# A minibinder and a DUF3223 protein, side chain by side chain

The target was a DUF3223 domain-containing protein from Pseudomonadota.

Target sequence: MAIAITLSNGRTWRTKAAALSHFKAMLACHTDGAVVEDRNDHEDLVALLERYDEAITDGPSKTGMGIDHFTRTRNNFNGYSTPSFWVHRTDGTTTDFSYISGVNGQPKGLSREFYDACRAAVQDDLIAAKRRCFFNEHGDEQGCVPCEITSTHIGFEDAHLDHAWPTFGQIVAAFRAARAWTREIPSGIVTLPADAQTQSVFQAIDVAEAFKAFHHDLAVLRIVQRKANLSMAAGQRRPVVQRPLQLSAS

Starting binder sequence: MLTFEALERWTSSELFGFVAILAERIPPKEARRLFRLVRRFLRKSGDDPEKKRKVKKAILRLYRAIVSGDEEKIAEAVRELLKVLEEMLRQ

A model of the two together, with the target as the first chain:
Amino acid sequence: MAIAITLSNGRTWRTKAAALSHFKAMLACHTDGAVVEDRNDHEDLVALLERYDEAITDGPSKTGMGIDHFTRTRNNFNGYSTPSFWVHRTDGTTTDFSYISGVNGQPKGLSREFYDACRAAVQDDLIAAKRRCFFNEHGDEQGCVPCEITSTHIGFEDAHLDHAWPTFGQIVAAFRAARAWTREIPSGIVTLPADAQTQSVFQAIDVAEAFKAFHHDLAVLRIVQRKANLSMAAGQRRPVVQRPLQLSAS
Amino acid sequence: MLTFEALERWTSSELFGFVAILAERIPPKEARRLFRLVRRFLRKSGDDPEKKRKVKKAILRLYRAIVSGDEEKIAEAVRELLKVLEEMLRQ
Repeated sequence: MAIAITLSNGRTWRTKAAALSHFKAMLACHTDGAVVEDRNDHEDLVALLERYDEAITDGPSKTGMGIDHFTRTRNNFNGYSTPSFWVHRTDGTTTDFSYISGVNGQPKGLSREFYDACRAAVQDDLIAAKRRCFFNEHGDEQGCVPCEITSTHIGFEDAHLDHAWPTFGQIVAAFRAARAWTREIPSGIVTLPADAQTQSVFQAIDVAEAFKAFHHDLAVLRIVQRKANLSMAAGQRRPVVQRPLQLSAS
Repeated sequence: MLTFEALERWTSSELFGFVAILAERIPPKEARRLFRLVRRFLRKSGDDPEKKRKVKKAILRLYRAIVSGDEEKIAEAVRELLKVLEEMLRQ
């Protein structure tokens, strides 16, 4: 049975899917940096942000001192740039919010915050390993490396860095199990949701370094074509990798 | 690819977390027995470096068998690891 969504401005959808489609289409109708100028779109976003704020159990409201306007602005997340809605407040401060979280009526969970912190902790090392792979180890005269799945030669910008086995999620779960954190994560380990903060990071530096060491001991990384990774990696993963990436400088 | 040198550095808790990854690739009955025996081993004998080394080598052999994808090698490695754990617990 579908759950109807009704916002404080009276806007109603019979299903979450319909509400999500509405905001997805709204986002798609703007370009990066654009202000949401349509009055109806603005009022829908105000109501959605109010719904988001009612779901916050810890941390500051996204509304803050008051809503001045919304923009479409890009978030950087693990080296990937995605568009999102950003609220610009009457005091000149800004922050992003997820329309998906707003429609669901729930902020990101603790497991997702921890996962994001883990990603952030290793991101520089992953980028460095990808660069070594392309520019020092395996790149051909055209700057391309064969995909581990399709054998197609791909350029740096089209290449995805893939965990063959264990997956990144398995490594994170194993680390949590090692710390007895499968149900709860102690305070002070990852940053609390803070105003204008788009991604949790490790607050405890020793934990971040321990995770990096554990991750680098286990990770088997390979270059795959971005499109192939989405379709083929969802199936079965083979641990054997012809050109494994080096996570530490030798 | 995991090396024995990395396993030597790991704490008992990290080793246990790794066993959880391996358990996803073996039959559930054997996985439950493995968890039970590893937990007991770490409590009773986790401070004995020679026993720990033997168990770690058997764990690494299971890991390598899983990487190979050879079901017969996986089954053999599971049996050997369980046997090693039982032997270490009896000593």

Every structure and effect described here was computed, and none was measured in an experiment.

## Around the target's Trp165 and Gln170

We begin with two substitutions in the binder, glutamate 24 to arginine and tyrosine 63 to phenylalanine. Predicted affinity decreased sharply, so the starting design stayed as the reference, our basis for comparison. Glu24 had hydrogen-bonded to the target's Gln170, which arginine only grazed. Phe63 kept the tyrosine's contact with the target's Trp165 and added Pro166. The charge reversal at 24 looked the likelier burden, though the pair could not be separated.

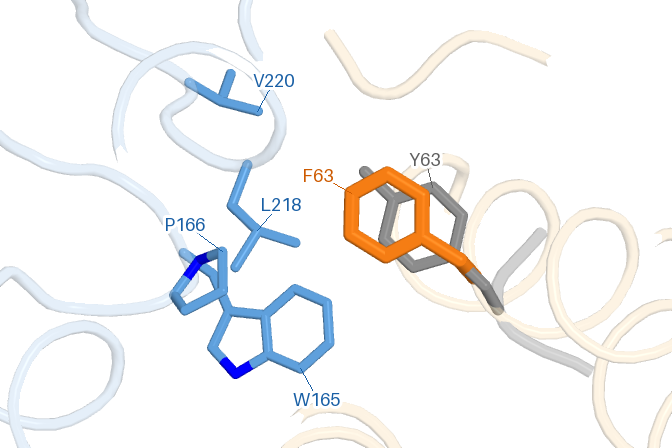
Tyrosine 63 to phenylalanine, with the old side chain in gray, the new one in orange and the target's Trp165, Pro166, Leu218 and Val220 in blue. In every panel, a dashed line is a polar contact in that particular model; the text follows the consensus of the predictions, so the two can differ.

Next came arginine 25 to glutamine and valine 67 to histidine. The modelled interaction got stronger, and this variant became the reference. Both positions still lay against the target's Trp165, but Gln25 now hydrogen-bonded to its Arg238, and His67 reached its Val220. Binder Leu2 also gained a backbone hydrogen bond to the target's Asp217. A neutral amide plausibly suited the neighbourhood of Arg238 better than another positive charge, although histidine may have shared the credit.

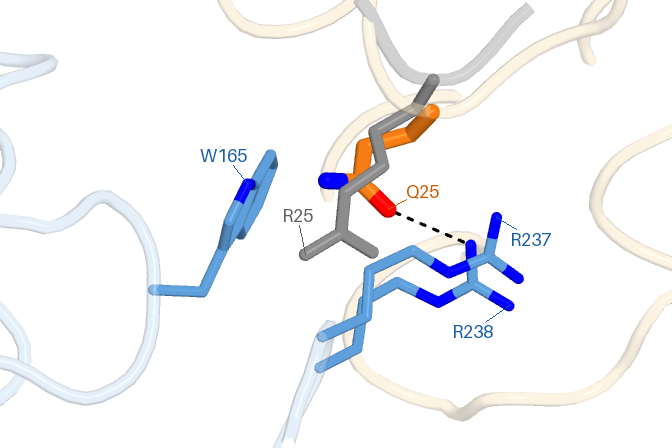
Arginine 25 to glutamine beside the target's Trp165, Arg237 and Arg238.

## The target's Asp217 and its arginine loop

The third variant combined tryptophan 10 to tyrosine, glutamate 24 to arginine and lysine 29 to serine. Its predicted effect was negative. Trp10 had covered the target's Phe214, Asp217 and Leu218 and donated a hydrogen bond to Asp217, while the smaller tyrosine retained only Phe214. Binder Ala6 and Arg9 lost hold of Asp217 too, suggesting that the large indole ring had supported this whole corner. Arg24 again gave up the bond to the target's Gln170, and position 29 had no lasting contact either way.

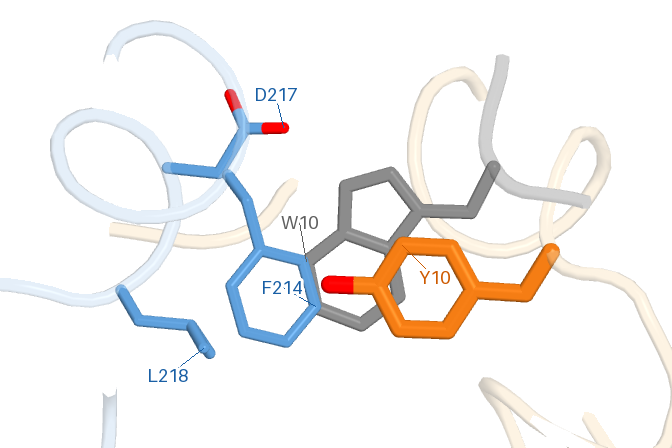
Tryptophan 10 to tyrosine near the target's Phe214, Asp217 and Leu218.

What about glutamate 24 to leucine, isoleucine 66 to leucine and glutamate 71 to methionine? Predicted affinity was essentially unchanged, and the reference stood. Gone were Glu24's bond to the target's Gln170 and Glu71's salt bridges to its Arg237 and Arg238. Yet Leu66 preserved the packing on Trp165 and Arg238 and added a backbone hydrogen bond to the latter, while binder Gln25 picked up Arg237. Either the gains offset the losses, or those glutamate contacts were worth little.

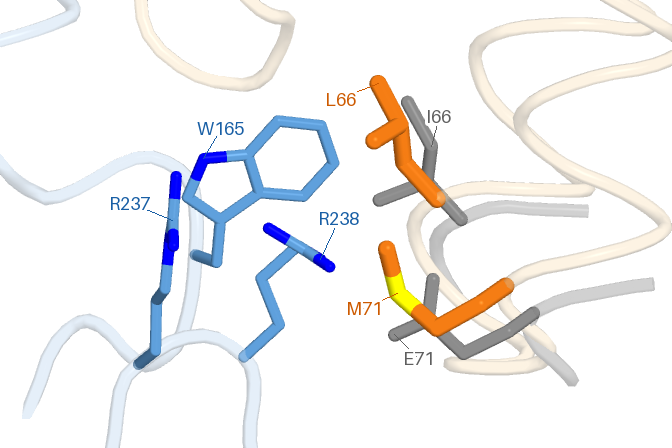
Isoleucine 66 to leucine and glutamate 71 to methionine, with the target's Trp165, Arg237 and Arg238.

Another variant changed glutamate 24 to histidine, glutamine 25 to serine and glutamate 71 to phenylalanine. The modelled interaction got weaker. Neither new ring found a steady partner, so the polar contacts of both glutamates went unreplaced. Serine still hydrogen-bonded to the target's Arg238 but no longer rested against it or Trp165. Since losing both glutamates had just been tolerated, glutamine's extra length may have mattered here.

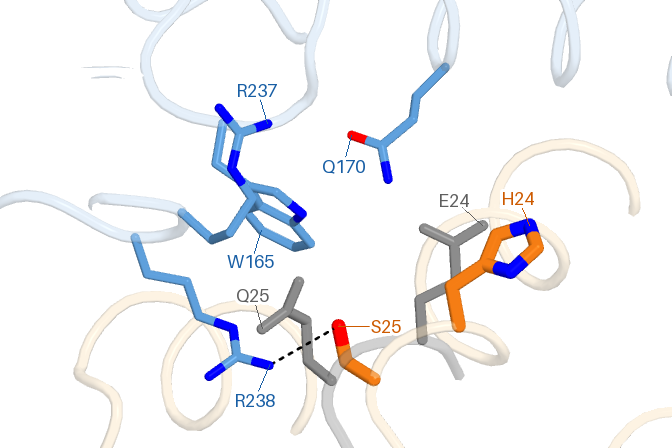
Glutamine 25 to serine and glutamate 24 to histidine amid the target's Trp165, Gln170, Arg237 and Arg238.

## The binder's helical face

Then came alanine 6 to asparagine, phenylalanine 18 to valine and isoleucine 66 to tryptophan. Together they were predicted to diminish binding greatly, which the contacts did not explain. All three positions kept their target partners: Asp217, Leu218, and the pair of Trp165 and Arg238, respectively. Asn6 even added a hydrogen bond to Asp217, and binder Met1 gained backbone bonds. Perhaps valine left a gap, or tryptophan crowded its surroundings.

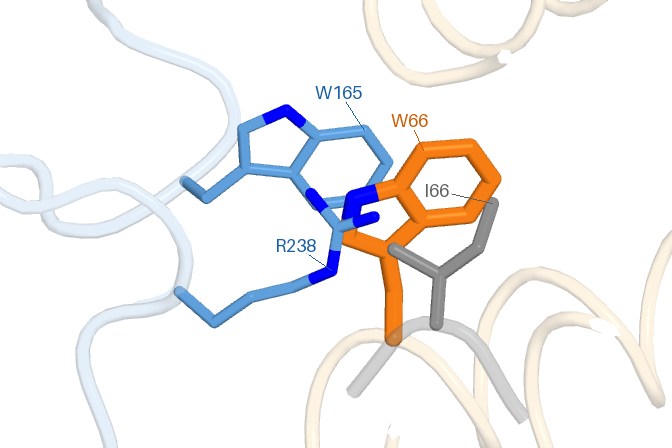
Isoleucine 66 to tryptophan next to the target's Trp165 and Arg238.

With arginine 9 to histidine, glycine 17 to valine and leucine 22 to glutamine, predicted affinity decreased steeply. Histidine lost Arg9's salt bridge to the target's Asp217, and Gln22 set a polar group against its Trp165, where leucine had been. Val17 reached the target's Ala174 and Ala177, but binder Ile21 lost Ala174, as though the branched newcomer had nudged it away. Binder Trp10 and Glu14 also lost contacts, and new hydrogen bonds elsewhere apparently did not compensate.

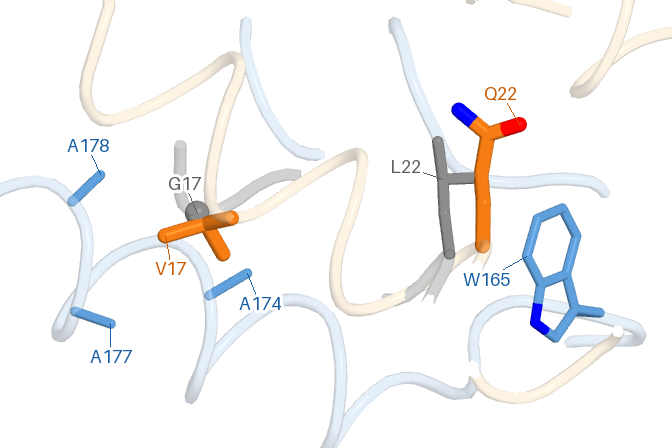
Glycine 17 to valine and leucine 22 to glutamine facing the target's Trp165, Ala174, Ala177 and Ala178.

For tryptophan 10 to tyrosine, serine 13 to glycine and glutamine 25 to arginine, the predicted effect was negative. The binder shifted on the target. Tyr10 held no steady contact, and binder Ala6 and Arg9 again let go of the target's Asp217. Glycine scarcely reached the target's Ala178, where serine had nestled. Restoring Arg25 exchanged a hydrogen bond to the target's Arg238 for two positive charges close together, probably an added cost.

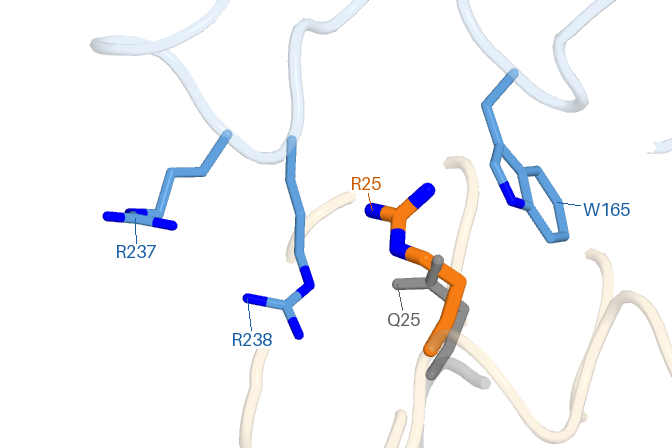
Glutamine 25 to arginine alongside the target's Trp165, Arg237 and Arg238.

Now take arginine 9 to glutamate, leucine 22 to glutamate and glutamine 25 to serine. This set was predicted to diminish binding severely. No reliable docked arrangement emerged, so we can reason only from the old contacts. An acid replaced the salt-bridge partner of the target's acidic Asp217, another replaced a hydrophobic neighbour of its Trp165, and position 25 lost reach. Any of these could have hurt.

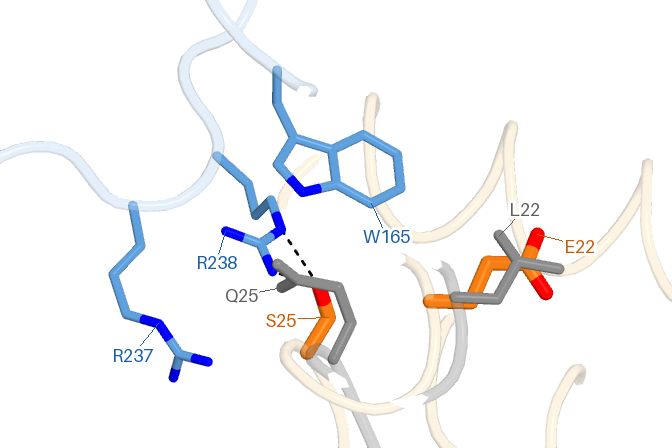
Glutamine 25 to serine and leucine 22 to glutamate, shown with the target's Trp165, Arg237 and Arg238.

Leucine 2 to tyrosine, glycine 17 to asparagine and phenylalanine 18 to histidine made the modelled interaction much weaker. Again the binder's placement was uncertain. In the reference, Leu2 and Phe18 had both leaned on the target's Leu218, while Gly17 sat just off its Ala174. More polar side chains may have been a poor match for these nonpolar surfaces.

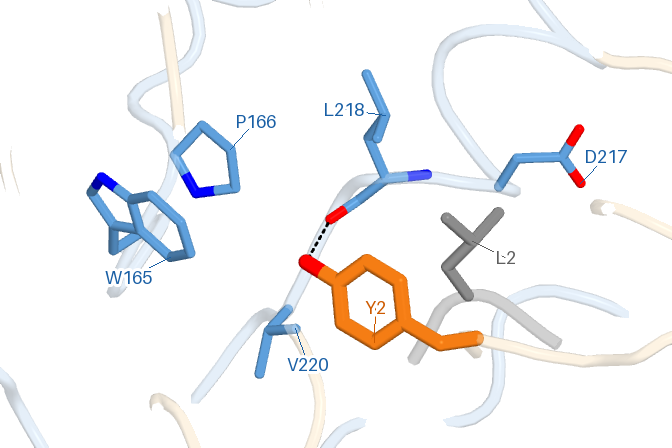
Leucine 2 to tyrosine, with the target's Trp165, Pro166, Asp217, Leu218 and Val220.

The next variant paired alanine 6 to leucine with leucine 22 to glutamate. There was a large decrease in predicted affinity. Both positions kept their target neighbours, Asp217 and Trp165, and some new contacts formed elsewhere, but binder Arg9 lost its salt bridge to Asp217. The bulkier Leu6 may have obstructed it. Glu22, meanwhile, probably paid a price for shielding its charge from water beside an aromatic ring.

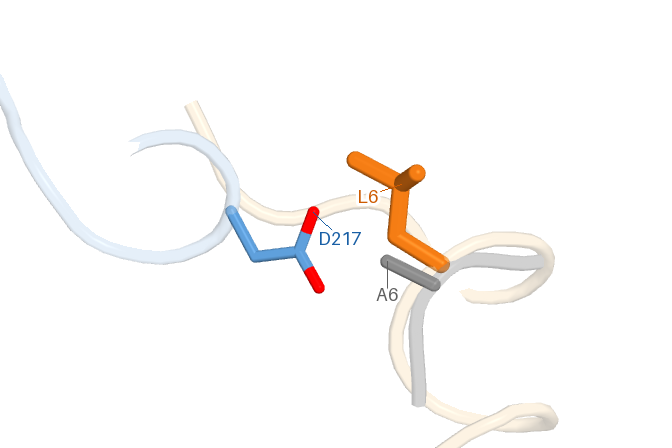
Alanine 6 to leucine at the target's Asp217.

When the substitutions were methionine 1 to glutamate, isoleucine 21 to histidine and glutamate 24 to isoleucine, the predicted effect was strongly negative. The complex could not be modelled with confidence. Met1 had only brushed the target, and Glu24 had been replaced before without an overall penalty. Suspicion therefore fell on losing Ile21, whose hydrophobic side chain had spanned the target's Trp165, Pro166, Gln170 and Ala174.

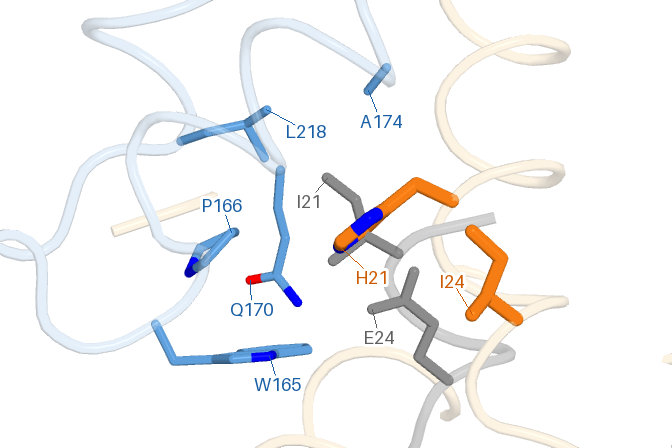
Isoleucine 21 to histidine and glutamate 24 to isoleucine near the target's Trp165, Pro166, Gln170 and Ala174.

## Along the target's alanines and beyond

We turn to serine 13 to alanine, glycine 17 to alanine and tyrosine 63 to phenylalanine. These were predicted to boost binding, and all were carried into a new reference. Ala13 stayed against the target's Ala178, and Ala17 now fitted against both Ala174 and Ala178. Small methyl groups plausibly suited this nonpolar patch, and alanine also favors helices. Phe63 again added the target's Pro166 to its Trp165 contact. Its presence here pointed to Arg24 as the trouble in the first variant, without proving phenylalanine itself helpful.

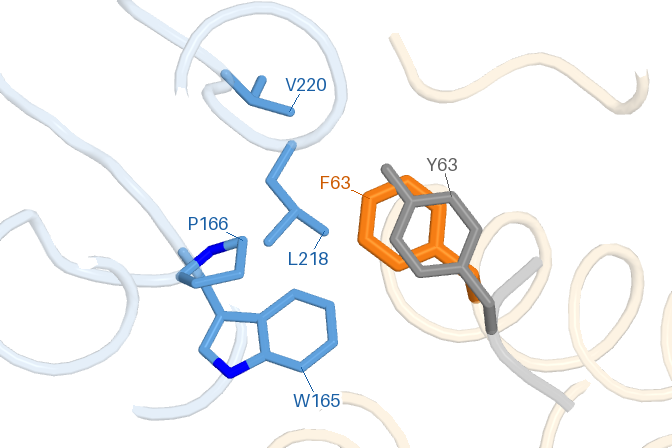
Tyrosine 63 to phenylalanine among the target's Trp165, Pro166, Leu218 and Val220.

From there, leucine 2 to alanine, alanine 17 to glycine and glutamate 71 to isoleucine were tried together. The modelled interaction got far weaker. Ala2 kept the backbone hydrogen bond to the target's Asp217 but lost leucine's packing there. Gly17 gave up the fit against the target's alanines, and Ile71 abandoned the salt bridge to its Arg238. Given the earlier tolerance at 71, the two shortened side chains seemed the likelier causes.

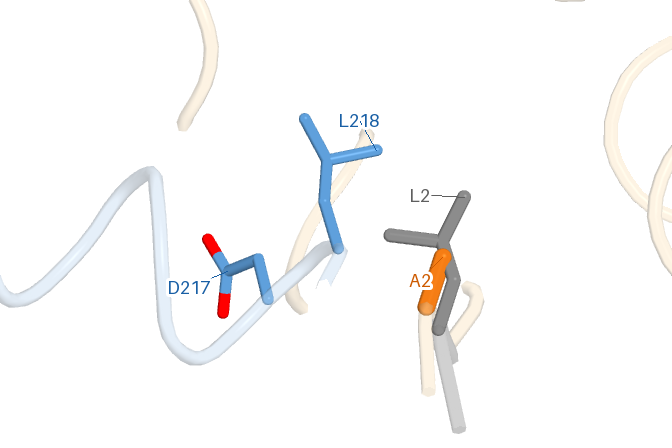
Leucine 2 to alanine beside the target's Asp217 and Leu218.

Alanine 20 to glutamine and proline 28 to valine left predicted affinity about level, and the reference was retained. Neither original residue had a stable target contact. Gln20 merely skimmed the target's Ala177 and Val28 remained out of touch, consistent with both lying outside the main interface.

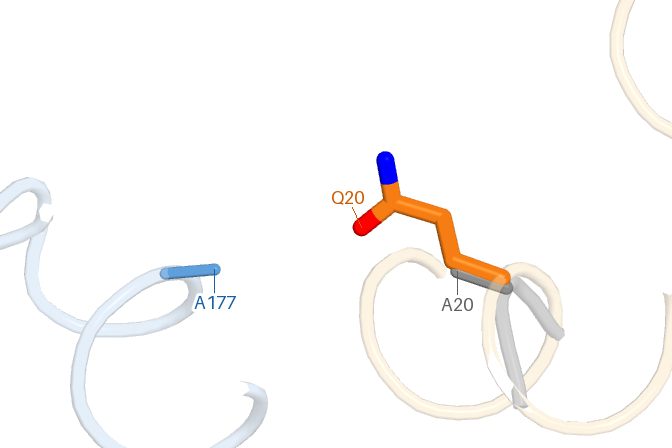
Alanine 20 to glutamine near the target's Ala177.

## What this target wants

The best design overall carried five substitutions: serine 13 to alanine, glycine 17 to alanine, arginine 25 to glutamine, tyrosine 63 to phenylalanine and valine 67 to histidine. Its interface was modelled confidently, and its predicted affinity was far above that of the start.

Final binder sequence: MLTFEALERWTSAELFAFVAILAEQIPPKEARRLFRLVRRFLRKSGDDPEKKRKVKKAILRLFRAIHSGDEEKIAEAVRELLKVLEEMLRQ

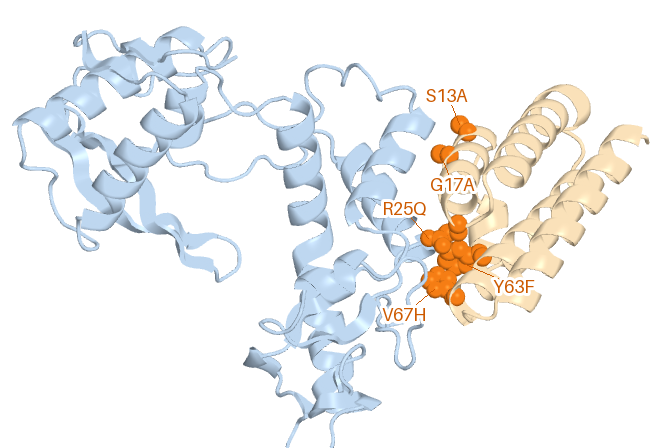
The whole final complex, with the target in pale blue, the binder in pale orange and side chains that differ from the start as orange spheres.

Because substitutions always came in groups, each preference was an inference. Around the target's Trp165, the predictions favored a largely hydrophobic cradle of binder Ile21, Leu22, Phe63 and Ile66, edged by His67. Against the target's Ala174 and Ala178, they favored small alanines at binder positions 13 and 17.

At the target's Phe214, Asp217 and Leu218, they favored the binder's large Trp10, positive Arg9 and small Ala6, with hydrophobic Leu2 and Phe18 alongside. Near the target's Arg238, they favored a neutral hydrogen-bonding residue with reach, Gln25. The binder's Glu24 and Glu71 made polar contacts but appeared more negotiable.

The predictions argued against arginine at binder positions 24 and 25, polar replacements at 21 and 22, tyrosine at 10, glycine at 13 and 17, and extra bulk at 6 or 66. Above all, they favored keeping the close nonpolar fit and the Arg9 salt bridge, since variants that disturbed these fared poorly even when new hydrogen bonds appeared.